# Side-chain changes in a minibinder for 3-oxoacyl-[acyl-carrier protein] reductase

The target was 3-oxoacyl-[acyl-carrier protein] reductase from Pseudomonadota.

Target sequence: MFDAAEAAFGGIDVLVNNAGIMMLSSLAQTDDENFDRQIGVNLRGTFNTLREAARRLRHGGRVINFSTSTVGLKLETYSVYAATKAAVETLTAIMAKEMRGRNITVNAIAPGPVATDLFLNDKSEELVARMAKMNPLERLGTPEDIASAVAFLAGPDGGWINGQTLRANGGMI

Starting binder sequence: LSEEEKEEAAVAFSDSEDEEHKEKSYLYKKALVKAIVKKLSKKFRVLSVDEEGNASLTDSKGKIKPVLMNAFV

Here is the predicted structure of the unmutated complex.
């Protein structure tokens, strides 16, 4: 990844870690393959890019990792998924401290439920309405809601937010 | 939410990989990535790398700050 970006750009100023998988299962029913895949993608995958960013990200740069509001919600069947994302939140806060002197901010976004047009057309109006009511703004998030938060953290206006996990979930939690 | 409703709702978190939602999860995840790339491309040159390692570069006319986007699922 970083070699391709250096070839294309001559360096990297912003890293966005959006990779993740979620395989729901109760603790009792979670097999090793389920566990290992979520660890491998969510935690190891993020760690690999953070290690490279710690070495190679340019001065004044930005790191935005993706967590999830399910870390705070603590829903049944989300245990391994939420655990991997909580680990990402810890890596975020610690990396922010380690980037001392380089003017690099390191933050995470923790989205709530996001509805694409495909999701809205695919699901019953009743389910959508119930999900919308889970937050005080009484609507599902959109991809654009999350993209705006990412762009804010990546830009100059986000330069004093550092080592934080930003919940973008309409006030659900 | 019921057990069925919890599984139907999980796709909204855009990371689902279960059998029934795997293909839709990819489409939802791609829509999110597309929105992020579009928003960032207003101010940045964006290189997006997918799970297969395919790289795509956005037009960033008049912009100099490169962004690396890890879009892996």
């Amino acid at each position: 990844m970083f070699d391709a970006a250096e070839a294309a750009f001559g360096g990297i100023d912003v890293l966005v870690n959006n990779a993740g998988i979620m395989m729901l299962s109760s603790l009792a029913q979670t097999d090793d393959e389920n566990f290992d895949r979520q660890i491998g993608v969510n935690l190891r995958g993020t760690f690999n890019t953070l290690r490279e960013a710690a070495r190679r990200l340019r001065h004044g740069g930005r790191v935005i990792n993706f967590s999830t509001s399910t870390v705070g919600l603590k829903l049944e069947t989300y245990s391994v998924y939420a655990a991997t994302k909580a680990a990402v939140e810890t890596l975020t806060a610690i990396m922010a401290k380690e980037m001392r002197g380089r003017n690099i901010t390191v933050n995470a976004i923790a989205p709530g439920p996001v509805a694409t047009d495909l999701f809205l057309n695919d699901k019953s109006e009743e389910l959508v309405a119930r999900m919308a009511k889970m937050n005080p703004l009484e609507r599902l998030g959109t991809p654009e809601d999350i993209a705006s938060a990412v762009a804010f953290l990546a830009g100059p206006d986000g330069g004093w937010i550092n080592g934080q996990t930003l919940r973008a979930n309409g006030g659900m939690i | 939410l019921s057990e069925e409703e919890k599984e139907e709702a999980a796709v909204a978190f855009s990371d689902s990989e279960d059998e029934e939602h795997k293909e839709k999860s990819y489409l939802y995840k791609k829509a999110l990535v597309k929105a992020i790339v579009k928003k960032l491309s207003k101010k940045f040159r964006v290189l997006s790398v997918d799970e297969e390692g395919n790289a795509s570069l956005t037009d960033s006319k008049g912009k100099i700050k490169p962004v690396l986007m890890n879009a892996f699922v």

Every structure and every verdict on binding below came from computation, and none was measured.

## Design 1. Glycine in place of Ser14

Glycine in place of the binder's Ser14 improved predicted binding. Neither residue made a lasting contact with the target, so the contacts did not explain the gain, although glycine may have let this loop bend more easily. The design became the incumbent, the best so far and the basis for the next change.

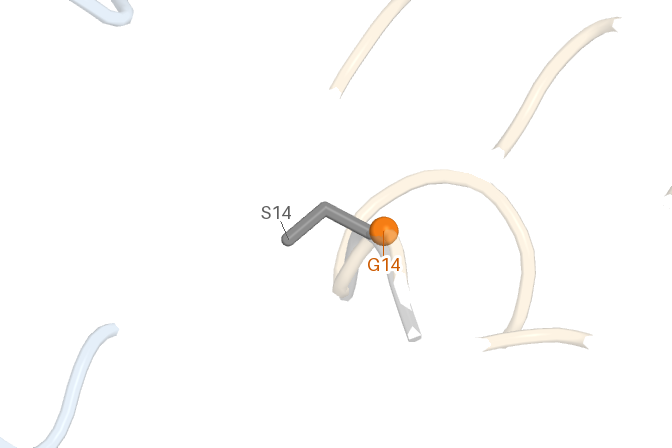
Glycine in place of Ser14, with no target residue near enough to draw; close-ups show the old side chain gray, the new one orange and target residues blue. In every panel, a dashed line is a polar contact in that particular model; the text follows the consensus of the predictions, so the two can differ.

## Design 2. Phenylalanine in place of Pro66

With phenylalanine in place of Pro66, the binder was predicted to outperform the incumbent. The incumbent's proline, in the third strand, had no stable contact. Phenylalanine lay against target Ala5, Phe9 and Ile12 and formed backbone hydrogen bonds with Asp13 and Val14. Proline lacks an amide hydrogen, so replacing it plausibly helped strand pairing as well as packing. The change was kept.

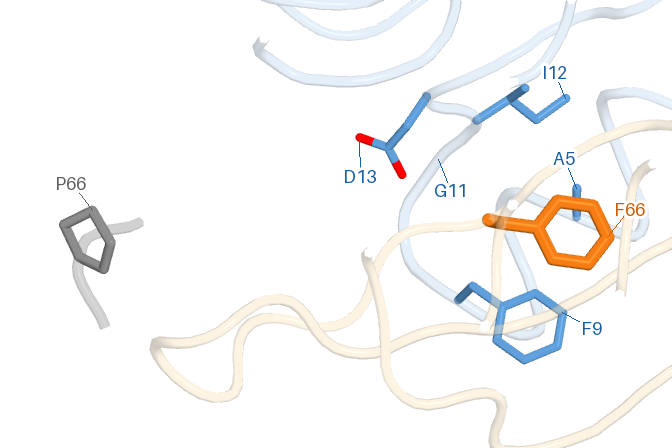
Phenylalanine in place of Pro66 near target Ala5, Phe9 and Ile12, with the old binder overlaid on the new pose.

## Design 3. Tyrosine in place of Lys6

For tyrosine in place of Lys6, the computed result was parity with the incumbent. Lysine, in the first helix, only grazed target Tyr78. Tyrosine met target Leu75 and made a backbone hydrogen bond to Tyr78, but these additions brought no clear benefit, and Lys6 stayed.

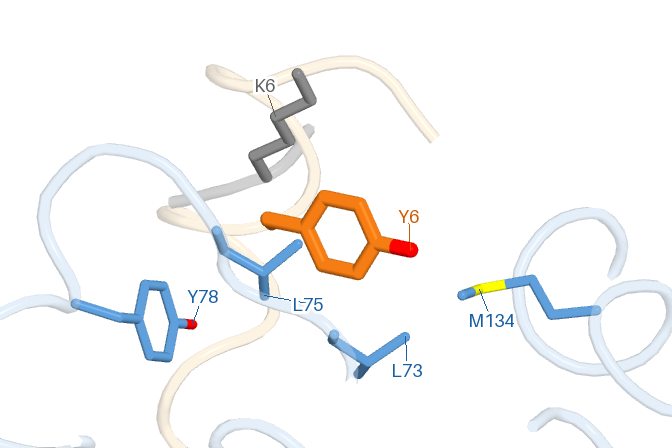
Tyrosine in place of Lys6, with target Leu73, Leu75, Tyr78 and Met134.

## Design 4. Leucine in place of Lys29

Leucine in place of Lys29 weakened predicted binding. From the second helix, lysine had donated hydrogen bonds to the backbone of target Asn18 and Gly20. Leucine, whose side chain has no donor, merely brushed Asn18. The lost bonds probably accounted for the decline, and lysine was retained.

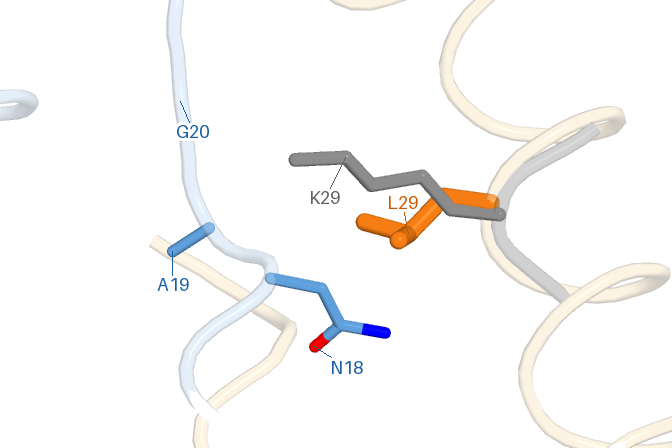
Leucine in place of Lys29, with target Asn18, Ala19 and Gly20.

## Design 5. Histidine in place of Lys65

With histidine in place of Lys65, the modelled binder underperformed the incumbent. This third-strand lysine had rested against target Asp13. Histidine touched target Phe9 and gained hydrogen bonds with Gly11, Asp13 and Val14, so the contacts alone did not explain the loss. A positive charge near Asp13 may have mattered more. Lys65 remained.

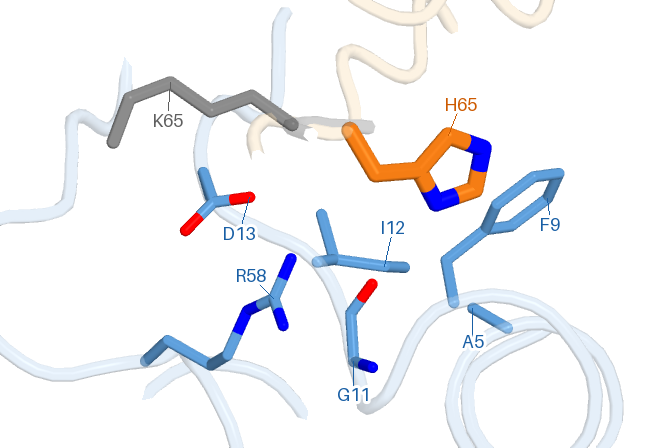
Histidine in place of Lys65, with target Phe9, Gly11 and Asp13.

## Design 6. Isoleucine in place of Leu68, leucine in place of Phe72

For isoleucine in place of Leu68 together with leucine in place of Phe72, the prediction was a large loss. In the third strand, Leu68 had nestled among target Met1, Phe2, Ile12 and Leu15, its backbone paired with Val14 and Val16. Isoleucine only leaned on Val16. Phe72, in the terminal loop, had scarcely reached target Ala19, and its replacement held no contact. A poor fit of the β-branched isoleucine seemed the likelier cause, but neither change was tested alone. Both were dropped.

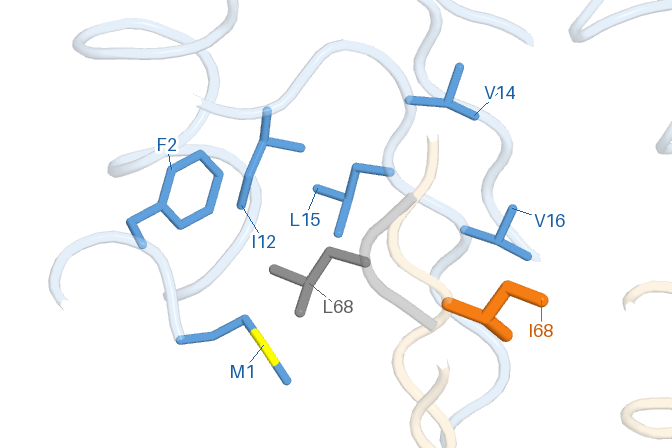
Isoleucine in place of Leu68, with target Met1, Phe2, Ile12, Val14, Leu15 and Val16.

## Design 7. Phenylalanine in place of Glu8

Phenylalanine in place of Glu8 strengthened predicted binding. Glutamate, in the first helix, had touched only target Lys123. The ring kept that contact and reached Phe119, Leu120, Leu127, Met131 and Leu140. Covering this nonpolar patch apparently outweighed the packing lost by binder Leu1, Ala9 and Ala12. This design became the incumbent.

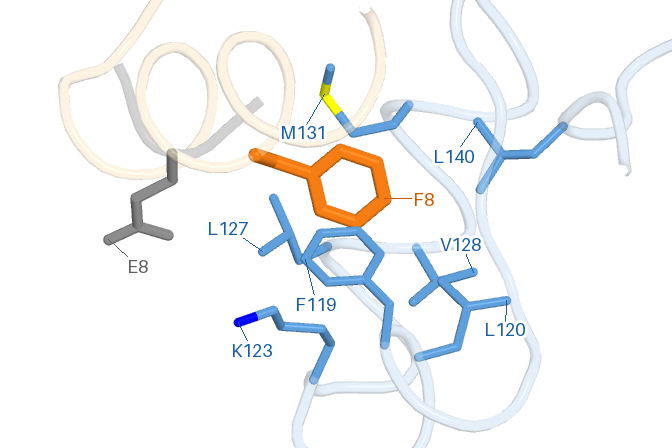
Phenylalanine in place of Glu8, with target Phe119, Leu120, Lys123, Leu127, Met131 and Leu140.

## Design 8. Phenylalanine in place of Leu32

With phenylalanine in place of Leu32, the binder was predicted to fall behind the incumbent. Leucine, in the second helix, had fitted against target Phe66, Pro143, Ile146 and Ala147. The ring gained target Val114 but lost Phe66 and Ala147, and the contacts of binder Tyr28 shifted. The site appeared too tight for the larger side chain, and Leu32 stayed.

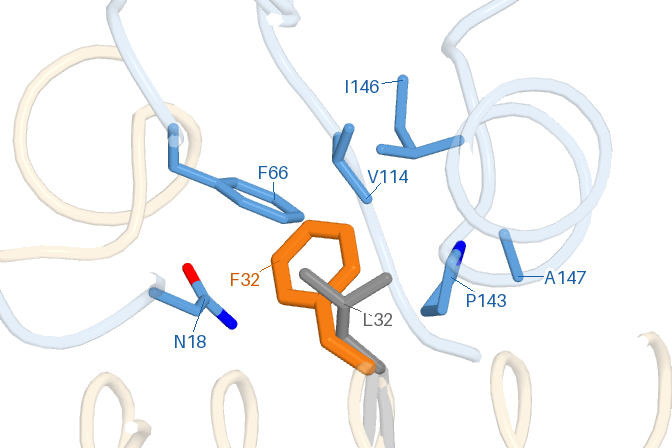
Phenylalanine in place of Leu32, with target Phe66, Val114, Pro143, Ile146 and Ala147.

## Design 9. Leucine in place of Phe8

For leucine in place of Phe8, the computed result was a loss relative to the incumbent. Leucine still met target Phe119, Lys123, Leu127 and Met131 but no longer reached Leu120 or Leu140. The patch seemed to require reach as well as hydrophobicity, and the change was discarded.

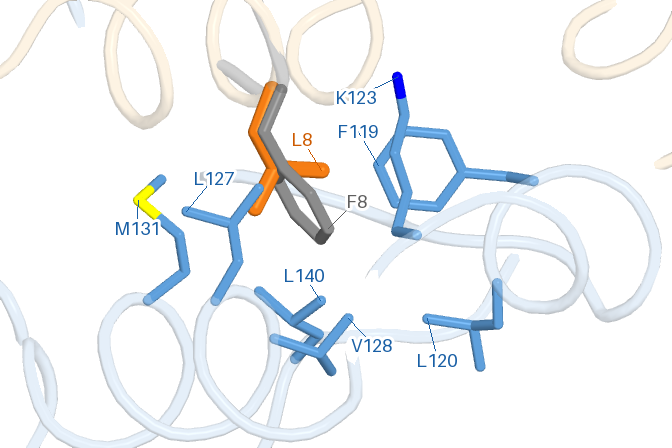
Leucine in place of Phe8, with target Phe119, Leu120, Leu127, Met131 and Leu140.

## Design 10. Asparagine in place of Lys29

Asparagine in place of Lys29 lowered predicted affinity. It hydrogen-bonded to target Asn18, but lysine's packing and its bond to that residue's backbone were gone. Together with the leucine result, this suggested that lysine's length or charge mattered beyond simple polarity. Lys29 was kept.

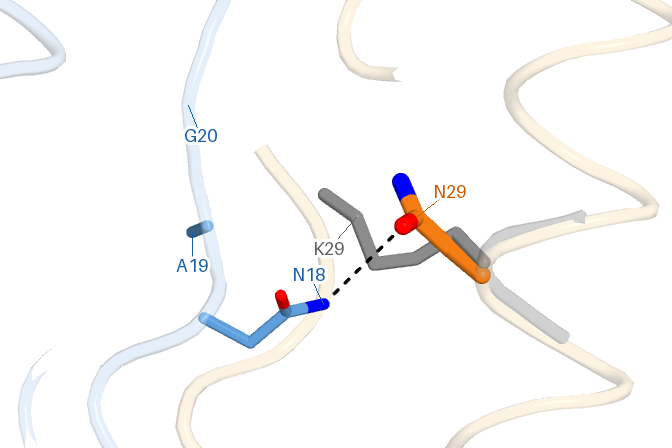
Asparagine in place of Lys29, with target Asn18, Ala19 and Gly20.

## Design 11. Tyrosine in place of Phe8

With tyrosine in place of Phe8, the binder underperformed the incumbent in the prediction. Tyrosine retained target Phe119 and Met131 but lost Leu120, Lys123, Leu127 and Leu140. A hydroxyl is costly to bury without a partner, which may have kept the ring from settling into the patch. Phe8 remained.

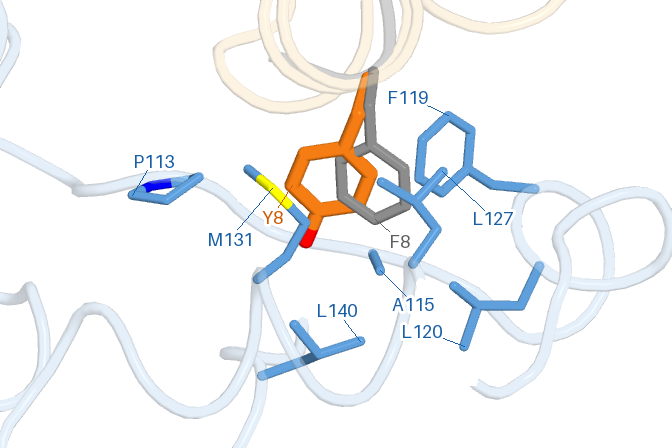
Tyrosine in place of Phe8, with target Phe119, Leu120, Leu127, Met131 and Leu140.

## Design 12. Valine in place of Asn70

For valine in place of Asn70, modelled binding came out level with the incumbent. Valine exchanged a hydrogen bond to target Asn17 for contact with Thr49. The backbone bonds from this third-strand position to target Val16, Asn18 and Ala19 survived, which probably explained the tolerance. The incumbent stood.

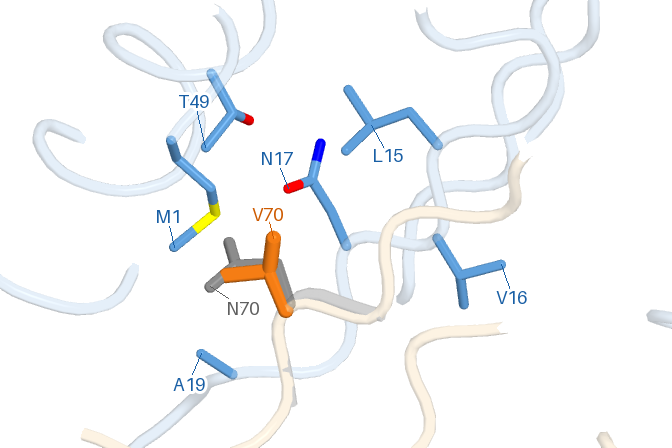
Valine in place of Asn70, with target Val16, Asn17, Ala19 and Thr49.

## Design 13. Tyrosine in place of Lys43, valine in place of Ser56

Tyrosine in place of Lys43, combined with valine in place of Ser56, improved predicted binding. At the end of the second helix, lysine had touched only target Ala151, whereas tyrosine also covered Phe152, Gly155 and Pro156. In the second strand, valine met target Phe9 as serine had, but with a more hydrophobic surface. Either change could have supplied the gain, and both were carried forward.

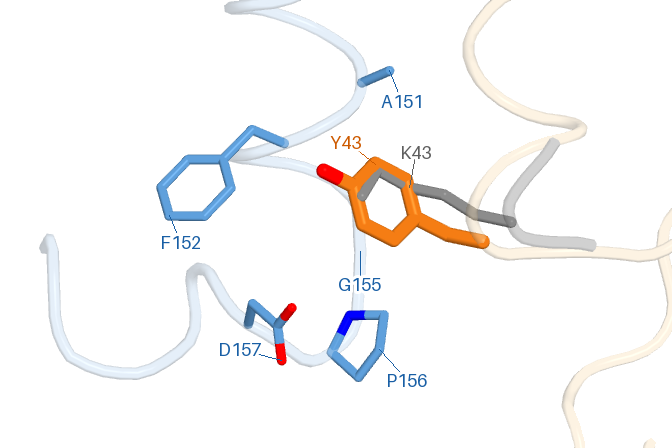
Tyrosine in place of Lys43, with target Ala151, Phe152, Gly155 and Pro156.

## Design 14. Methionine in place of Phe66

With methionine in place of its Phe66, the binder was predicted to match the incumbent. Methionine lost target Ala5 but preserved the contacts with Phe9 and Ile12 and the backbone pairing with Asp13 and Val14. An aromatic ring therefore seemed dispensable here, although Phe66 stayed.

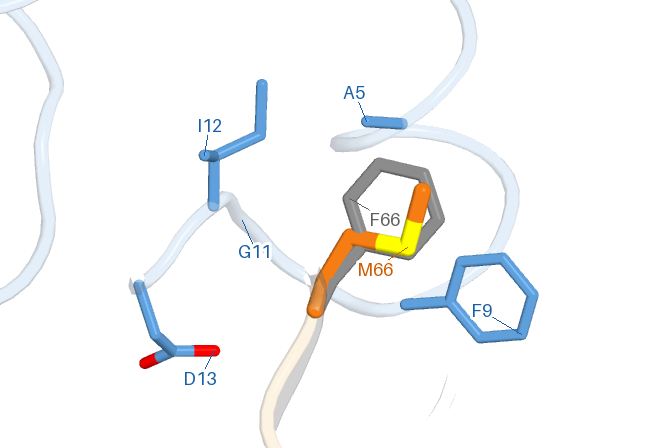
Methionine in place of binder Phe66, with target Ala5, Phe9, Ile12 and Asp13.

## Design 15. Tyrosine in place of Gly14, histidine in place of Lys39

For tyrosine in place of Gly14 together with histidine in place of Lys39, the computed result was a loss. Glycine had only skimmed target Met22 and Tyr81. Tyrosine pressed against target Pro111 and Val114, while binder Phe13 lost touch with target Leu73 and Tyr78. In the second helix, histidine kept lysine's contacts with target Ala147 and Ser148 but not Glu144. A disturbed loop, the removal of a charge near Glu144, or both could have been responsible. Neither change was kept.

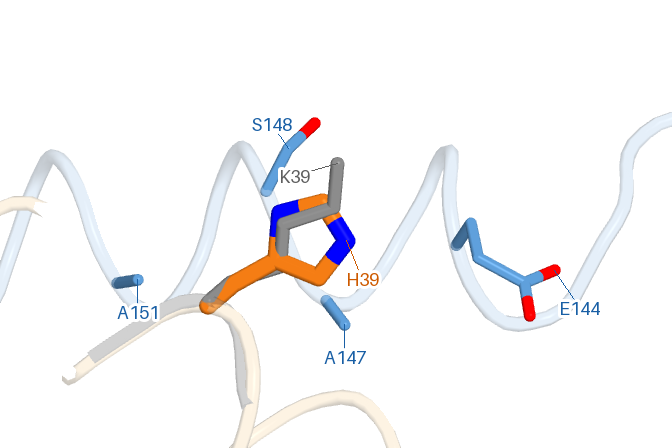
Histidine in place of Lys39, with target Glu144, Ala147, Ser148 and Ala151.

## Design 16. Proline in place of Val73

Proline in place of Val73 left predicted binding about the same. Both residues lay against target Val41, and the end of the chain presumably accommodated proline's restricted backbone easily. The incumbent kept valine.

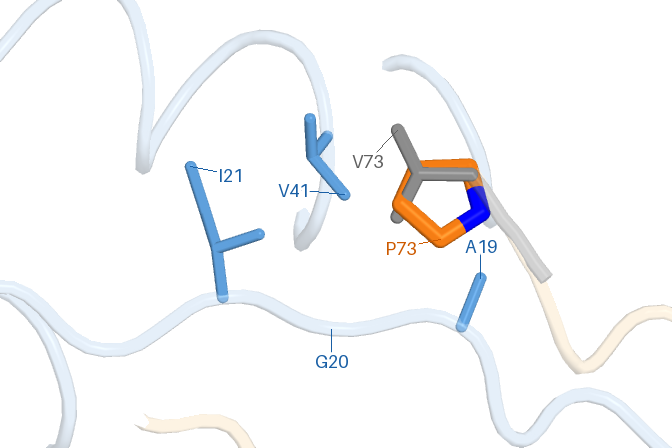
Proline in place of Val73, with target Ala19, Gly20, Ile21 and Val41.

## Design 17. Phenylalanine in place of Glu4

With phenylalanine in place of Glu4, the binder was predicted to trail the incumbent. Glutamate, in the first helix, had touched target Leu127 and formed a salt bridge with Arg130. The ring spread over Leu127, Arg130, Met131 and Met134, but that bridge vanished, as did the one from binder Glu5. Binder Phe8 also lost target Phe119. These losses probably outweighed the added packing and a new bridge from binder Glu7 to target Lys123. Glu4 was retained.

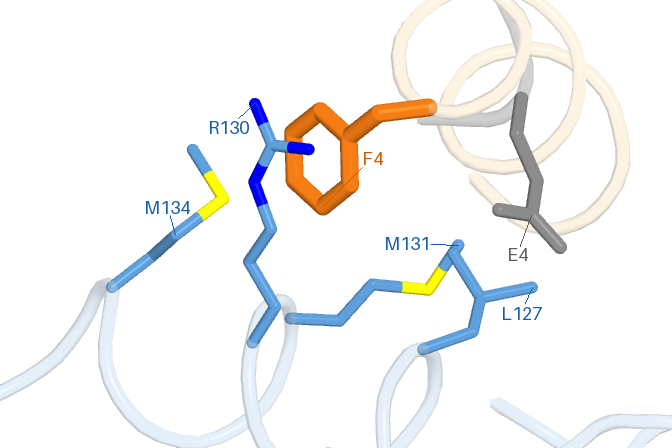
Phenylalanine in place of Glu4, with target Leu127, Arg130, Met131 and Met134.

## The final design and what the predictions favored

Design 13 was the best overall, with a confidently modelled interface and far better predicted binding than the start. It carried the changes to Phe8, Gly14, Tyr43, Val56 and Phe66.

Final binder sequence: LSEEEKEFAAVAFGDSEDEEHKEKSYLYKKALVKAIVKKLSKYFRVLSVDEEGNAVLTDSKGKIKFVLMNAFV

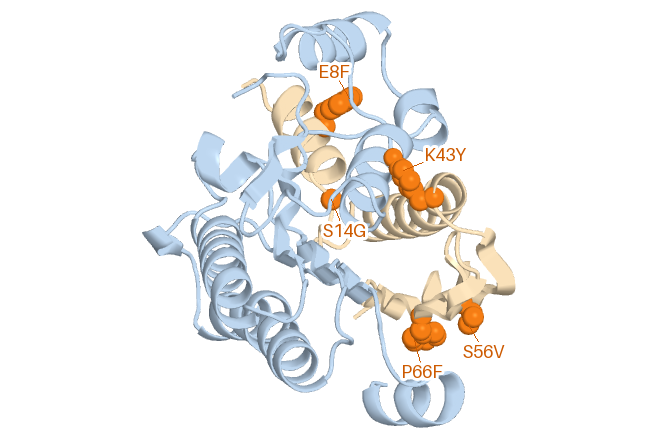
The final complex, with the target pale blue, the binder pale orange and side chains that differ from the start as orange spheres.

The predictions favored hydrophobic side chains matched to the shape of each site. Binder position 8 did best with phenylalanine against the target patch around Phe119 and Leu140, while position 32 preferred leucine to phenylalanine beside target Ile146. Tyr43 and Val56 were favored as a pair.

They also favored a third strand paired with the target backbone between Asp13 and Ala19. Binder position 66 accepted phenylalanine or methionine, and position 70 asparagine or valine. Leu68 appeared important, although it was only changed alongside Phe72.

Among the binder's charged residues, the predictions supported Lys29 against the backbone of target Asn18, Lys65 beside target Asp13, and Glu4 paired with target Arg130. Glycine was preferred at binder position 14, amid the untested contacts of Ala12, Phe13, Asp15 and Glu17.

The choices to avoid, by these predictions, were proline at position 66, a smaller or more polar side chain at position 8, an aromatic ring at position 32, and giving up a well-placed charge merely to touch more of the target.